Our target is the phage ABA sandwich domain-containing protein from Bacillus.

Target sequence: MEQGQYKHVNALVVERCLKWTKRTVPNNDQGLPYYAEFWVDEKGDKMEPTNFWNPASNEGDGIKFASMLLGMGYMVNTYRIREHHTIVEIVEDMEGGQKWTAEATVWQLALCLCALKTKNVDVSAWEDKEKKGIEYGIEFCQ

Starting minibinder: NLLFLLKAYPSMNRKQQRNLVSFLINYLEDARDRYERKVERGEDVEENEEAVEAIDEAIEFLEEVAEELRR

All the structures and binding effects we discuss are computer predictions, not laboratory measurements.

## Candidate 1

We begin with F23M and R37N in the binder's second helix. F23 nestles among the target's I63, A66, V76, T78 and W107, while R37 forms a salt bridge with target E83.

Predicted binding is reduced, so the starting design remains our template, the best design so far. The model cannot place this candidate confidently. Flexible methionine may fill the hydrophobic site less well than a ring, but a charge pair is removed too.

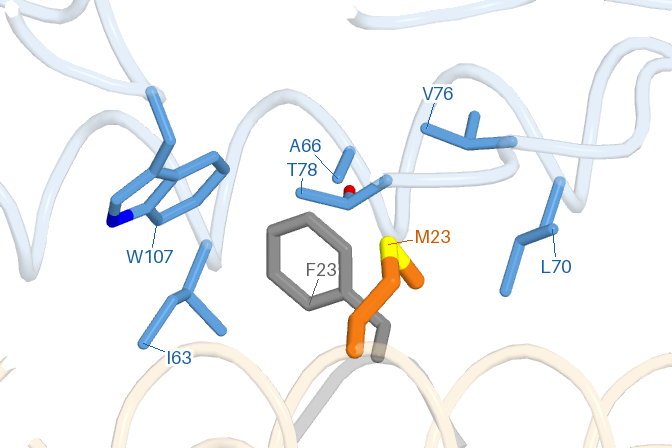
F23M near target I63, V76 and W107, with the old side chain gray, the new one orange and target residues blue. These views use one predicted model apiece and draw its polar contacts as dashes; the description keeps to bonds found in a majority of the models.

## Candidate 2

Now take N1D, at the binder's N-terminus, and F4V, in its first helix. Both original residues lean on target K64, and F4 also touches M68.

Computed binding drops sharply, with no reliable complex to inspect. Valine may be too short to cover the surface that phenylalanine reaches.

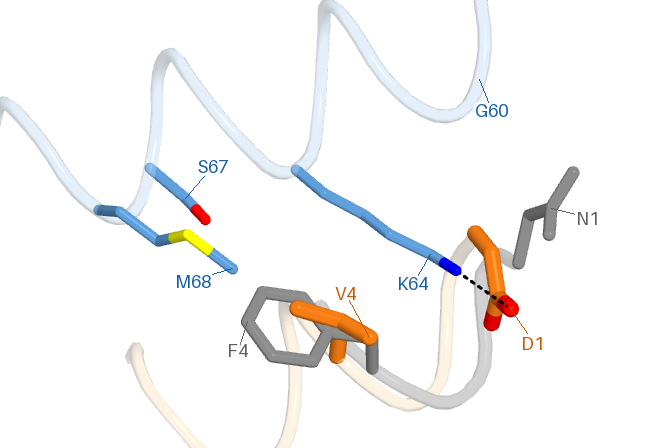
N1D and F4V beside target K64 and M68.

## Candidate 3

Here F23M is paired with R34N, changing the ring beside target W107 and a second-helix arginine that pairs with target E59.

This candidate ranks lower, and its placement is uncertain. F23M is shared with candidate 1, which casts suspicion on it without isolating it.

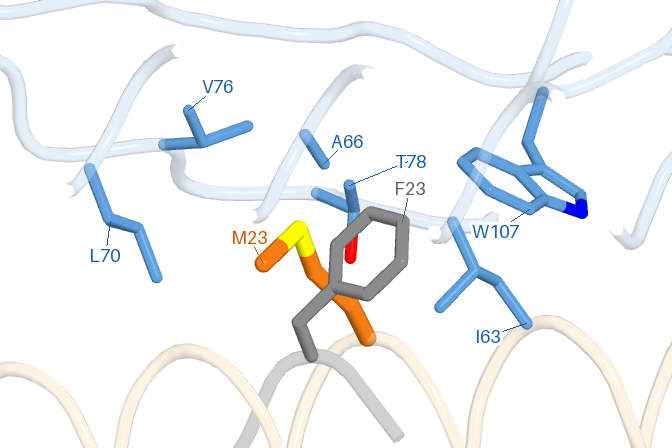
F23M among target I63, A66, V76 and W107.

## Candidate 4

Next come L5A, M12D and F23L. First-helix L5 touches target I63, loop residue M12 grazes S67, and F23 occupies its hydrophobic site.

We get a poorer predicted binder with no trustworthy pose. Each mutation removes nonpolar surface, so the losses may add up.

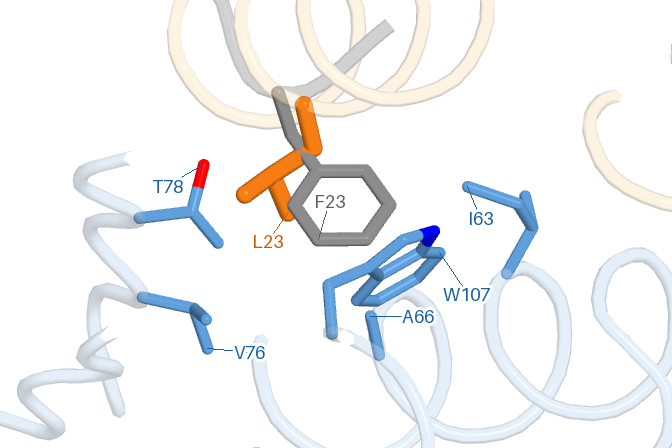
F23L near target I63, V76 and W107.

## Candidate 5

Consider Y27Q and D33E, both in the second helix. Y27 lies against target E59, I63 and W107, and D33 rests on R80 and forms a salt bridge with it.

Predicted binding is improved, and both mutations enter the template. Q27 still touches W107 and now hydrogen-bonds to it and to T78, while E33 keeps the bridge. The glutamine amide plausibly suits this polar edge of the hydrophobic site, though we cannot separate the two changes.

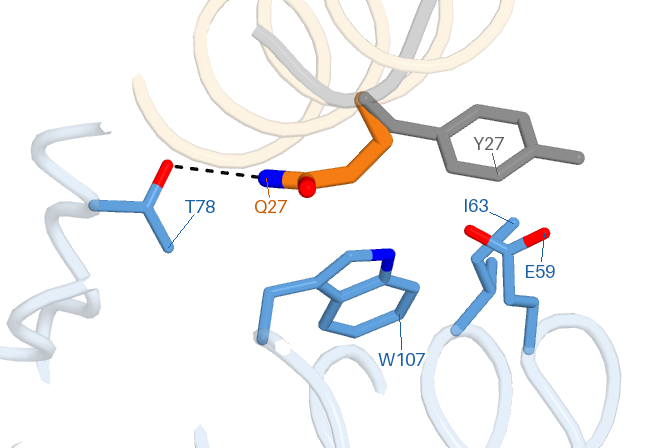
Y27Q with target E59, I63, T78 and W107.

## Candidate 6

We try F4Q, Q16L and Q27N. F4 covers target K64 and M68, second-helix Q16 hydrogen-bonds to the backbone of L70, and Q27 bonds to T78 and W107.

The set is expected to hurt badly, and no dependable pose emerges. Leucine's side chain cannot hydrogen-bond, asparagine may fall short, and the ring at position 4 is gone; any could matter.

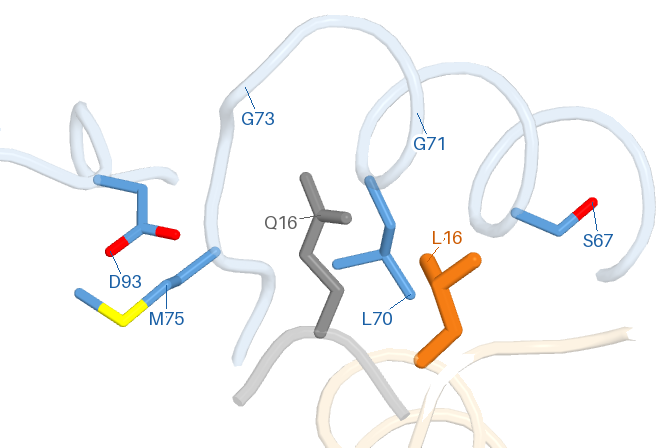
Q16L near target L70 and G71.

## Candidate 7

What about M12D with R37Y? In this template, M12 touches target S67 and L70, and R37 pairs with E83.

Computed binding goes down, and the docking is uncertain. A charge beside nonpolar L70 may be unwelcome, and tyrosine cannot replace the salt bridge.

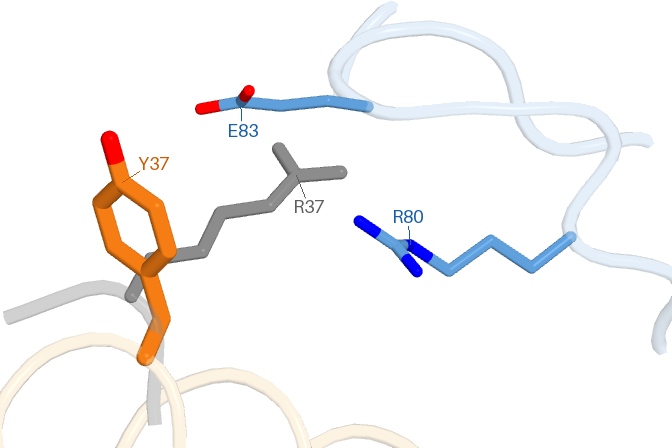
R37Y near target R80 and E83.

## Candidate 8

Along the second helix we have Q27R, E33S and R34Y. Q27 bonds to target T78 and W107, E33 pairs with R80, and R34 with E59.

Predicted binding is essentially unchanged, so we keep the template. R27 bonds to T78 and lies against it and W107, S33 only brushes R80, and Y34 finds no lasting partner. The salt bridges from positions 33 and 34 seem dispensable, unless other changes offset their loss, such as binder D30 no longer sitting close to the like-charged target E59.

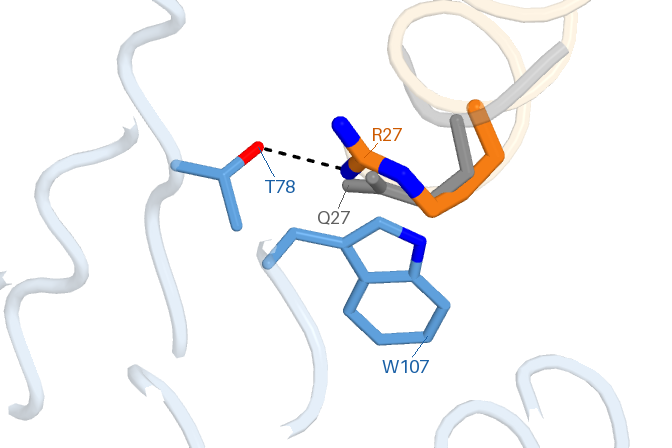
Q27R beside target T78 and W107.

## Candidate 9

Turn to F4K, K15E and N26G. F4 rests on target K64 and M68. In the second helix, K15 touches M75 and pairs with D93, and N26 hydrogen-bonds to T78.

This is a much poorer predicted binder, without a credible pose. Likely culprits include like charges facing both K64 and D93, and a glycine that loosens the helix.

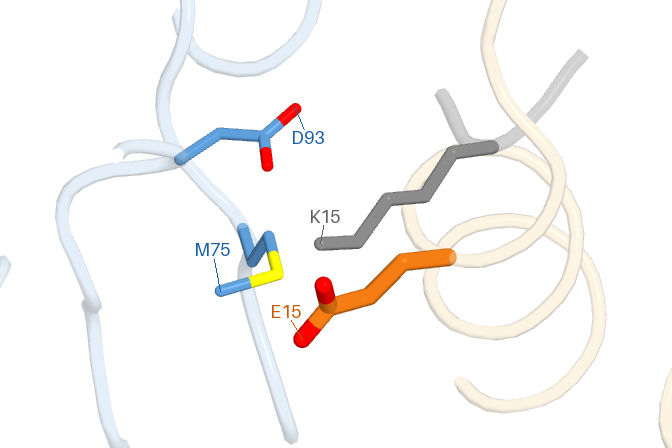
K15E near target M75 and D93.

## Candidate 10

Now we combine N1L, E29K and R34D. N1 touches and hydrogen-bonds to target K64, second-helix E29 has no regular partner, and R34 pairs with E59.

Computed binding rises substantially, and this becomes the template. L1 spreads over target G60, I63 and K64, while K29 makes no lasting contact. D34 pairs with R80, and binder D30 gains a backbone hydrogen bond to R80 and is no longer close to E59. Added hydrophobic coverage and an acidic cluster around R80 could both contribute.

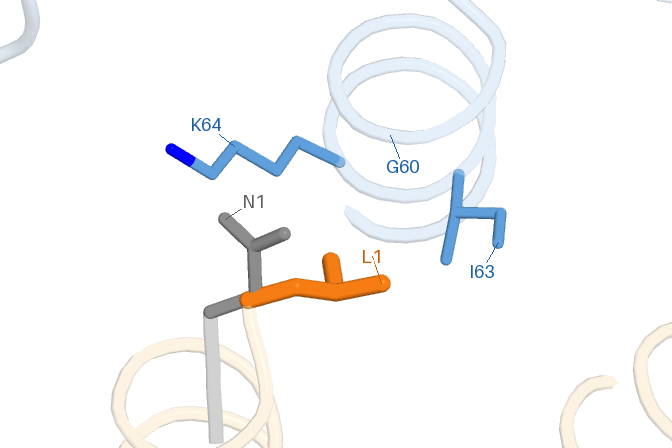
N1L with target G60, I63 and K64.

## Candidate 11

The mutations here are M12F, N19Y and D30Y. M12 touches target S67. In the second helix, N19 lies against L70 and M75 and hydrogen-bonds to N77 and the V76 backbone, while D30 holds R80 through a salt bridge and a backbone bond.

Predicted binding is greatly reduced. F12 reaches L70 and G71, but Y19 loses the hydrogen bonds, and Y30 trades its salt bridge for bonds to the T78 and R80 backbone. Binder Q27 also loses its bond to W107. Bulky rings appear to be poor substitutes for these small polar groups.

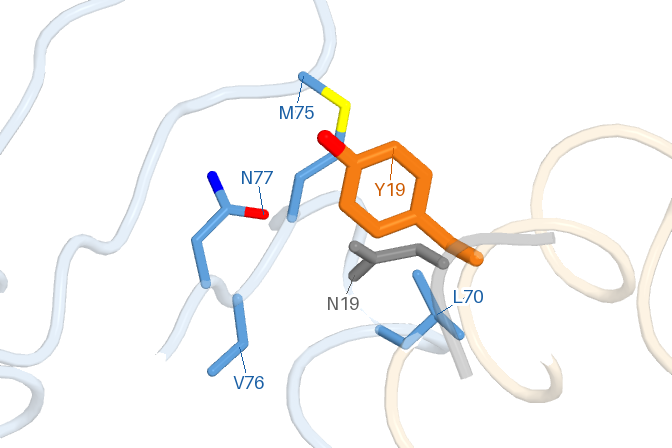
N19Y with target L70, M75, V76 and N77.

## Candidate 12

Take F4R, K15A and Q16M. F4 now spans target K64, S67 and M68, K15 pairs with D93, and Q16 touches L70 and bonds to its backbone.

The candidate ranks far lower, with no convincing placement. Arginine may repel K64, and the other mutations remove polar groups that probably help position the helix.

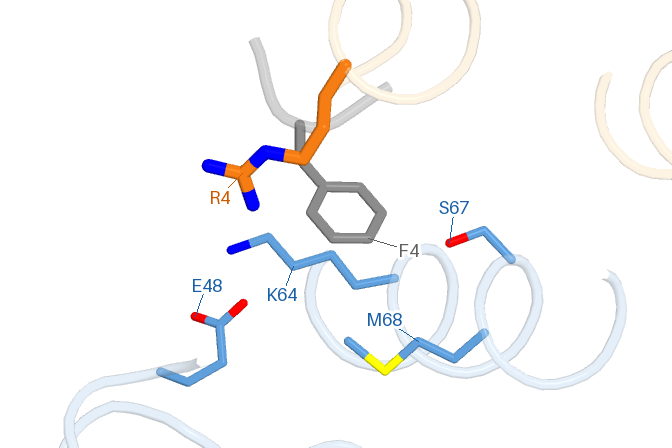
F4R near target E48, K64, S67 and M68.

## Candidate 13

We pair N19Y with E50R. N19 bonds to target V76 and N77, whereas third-helix E50 has no steady contact with the target.

Computed binding falls steeply. Y19 touches L70 and M75 without those bonds, and binder L5 loses contact with I63. Since R50 also stays clear of the target, N19Y is the likelier cause.

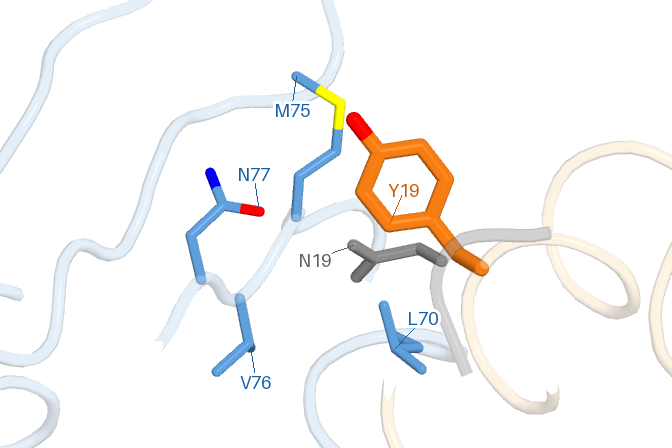
N19Y beside target M75, V76 and N77.

## Candidate 14

This time N19Y accompanies M12F, changing the asparagine bonded to target V76 and N77 and the methionine touching S67.

Predicted binding is again much reduced. F12 touches S67 and L70, Y19 lacks the hydrogen bonds, and binder D30 loses its salt bridge. Across these different backgrounds, a compact amide seems to fit the target's strand far better than tyrosine.

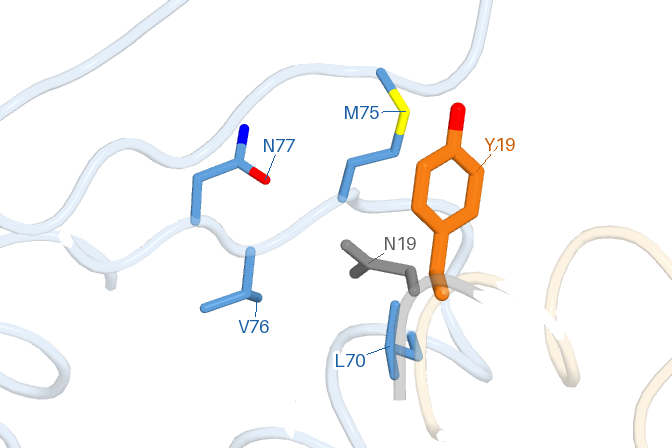
N19Y near target L70, V76 and N77.

## Candidate 15

Next are F4L, F23R and D30E. F4 covers target K64, S67 and M68, F23 fills the site beside W107, and D30 engages R80.

Together they are expected to hurt considerably, and the model finds no secure pose. Putting a charge into the hydrophobic site is the most obvious suspect, though the subtler swaps may matter too.

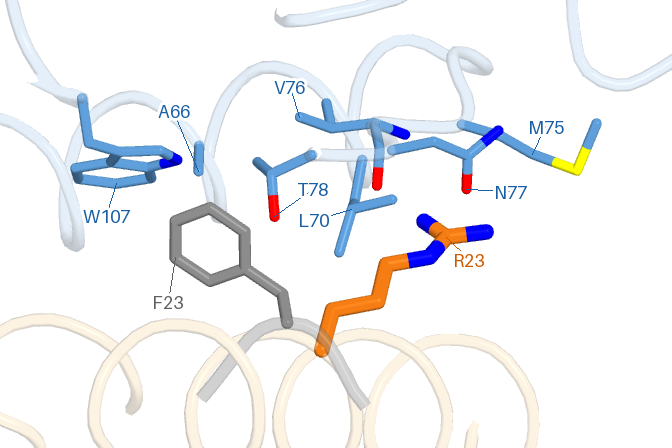
F23R among target A66, V76, T78 and W107.

## Candidate 16

Look at Q17N with D30Y. Second-helix Q17 has no stable target contact, while D30 pairs with target R80.

The result ranks much lower. N17 remains unengaged, and Y30 keeps backbone bonding to R80 but loses the salt bridge. Farther away, binder Y9 meets S67, while L1, F4 and M12 lose contacts with K64, M68 and S67 respectively, suggesting a shifted fit.

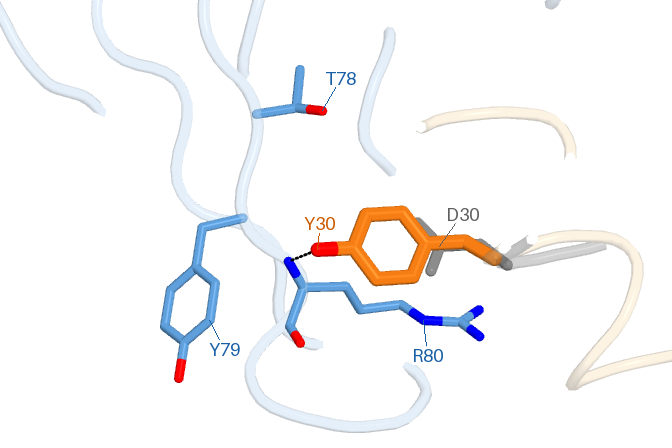
D30Y beside target T78, Y79 and R80.

## Candidate 17

Here we have L20F, F23Y and E33F, all in the second helix. L20 touches target L70, F23 sits in its hydrophobic site, and E33 pairs with R80.

Computed binding goes down markedly. F20 touches S67 and L70, and F33 lies along R80, R82 and E83. Y23 keeps A66 and V76 and adds L70, but loses I63, T78 and W107. Its hydroxyl or the bulkier F20 may unseat the helix, and new hydrogen bonds to G71 and D93 apparently do not compensate.

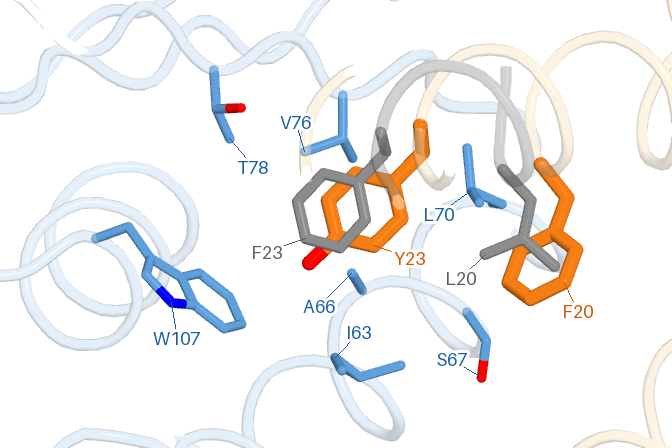
F23Y and L20F near target I63, L70, V76 and W107.

## Candidate 18

We combine D30Y with E64G. Binder D30 pairs with target R80, and third-helix E64 has no regular target contact.

This is a poorer predicted binder. G64 stays off the interface, while Y30 touches Y79 and R80 and keeps backbone bonding without the salt bridge. Binder Q27 also loses its bond to W107. Losing the acid plausibly hurts in every D30Y candidate, although the contacts do not clearly explain why this drop is smaller.

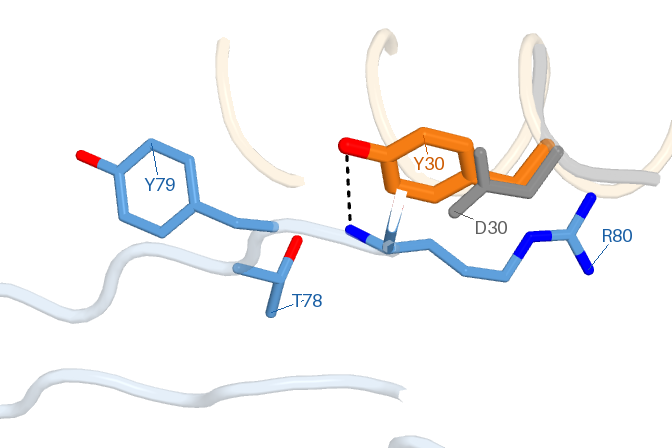
D30Y with target Y79 and R80.

## What this target wants

The best design is candidate 10, which carries N1L, Y27Q, E29K, D33E and R34D. Its interface is confidently modelled, and its predicted binding is far better than that of the start.

Final sequence: LLLFLLKAYPSMNRKQQRNLVSFLINQLKDAREDYERKVERGEDVEENEEAVEAIDEAIEFLEEVAEELRR

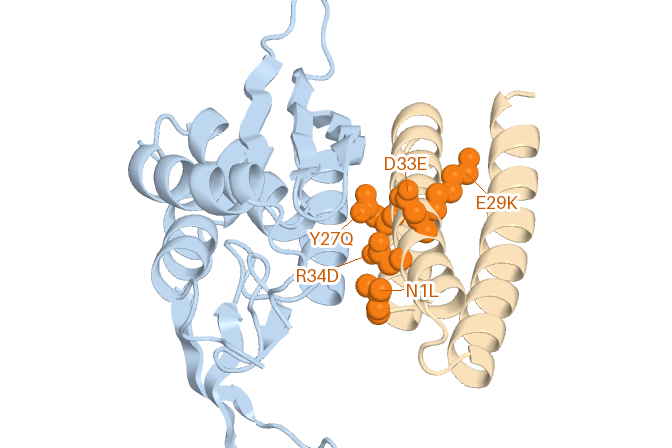
The final complex, with the target pale blue, the binder pale orange and side chains that differ from the start as orange spheres.

Remember that mutations always came in groups, so individual preferences are inferences. The predictions favor hydrophobic coverage of the target helix running through I63 to L70, supplied by binder L1, F4, L5, M12, L20 and L24. Phenylalanine is favored at positions 4 and 23, the latter nestled against target I63, V76 and W107; every candidate replacing either ranks lower.

Around that core, they favor well-placed polar groups: binder K15 facing target D93, Q16 at the L70 backbone, N19 at V76 and N77, and N26 at T78. Position 27 suits a long polar side chain reaching T78 and W107, with glutamine retained and arginine apparently tolerated. Target R80 draws acids, especially binder D30, with E33 and D34 in more replaceable-looking positions, while binder R37 pairs with E83.

The predictions argue against tyrosine at binder positions 19 and 30, charges at 4 and 23, and giving up the positive charge at 15.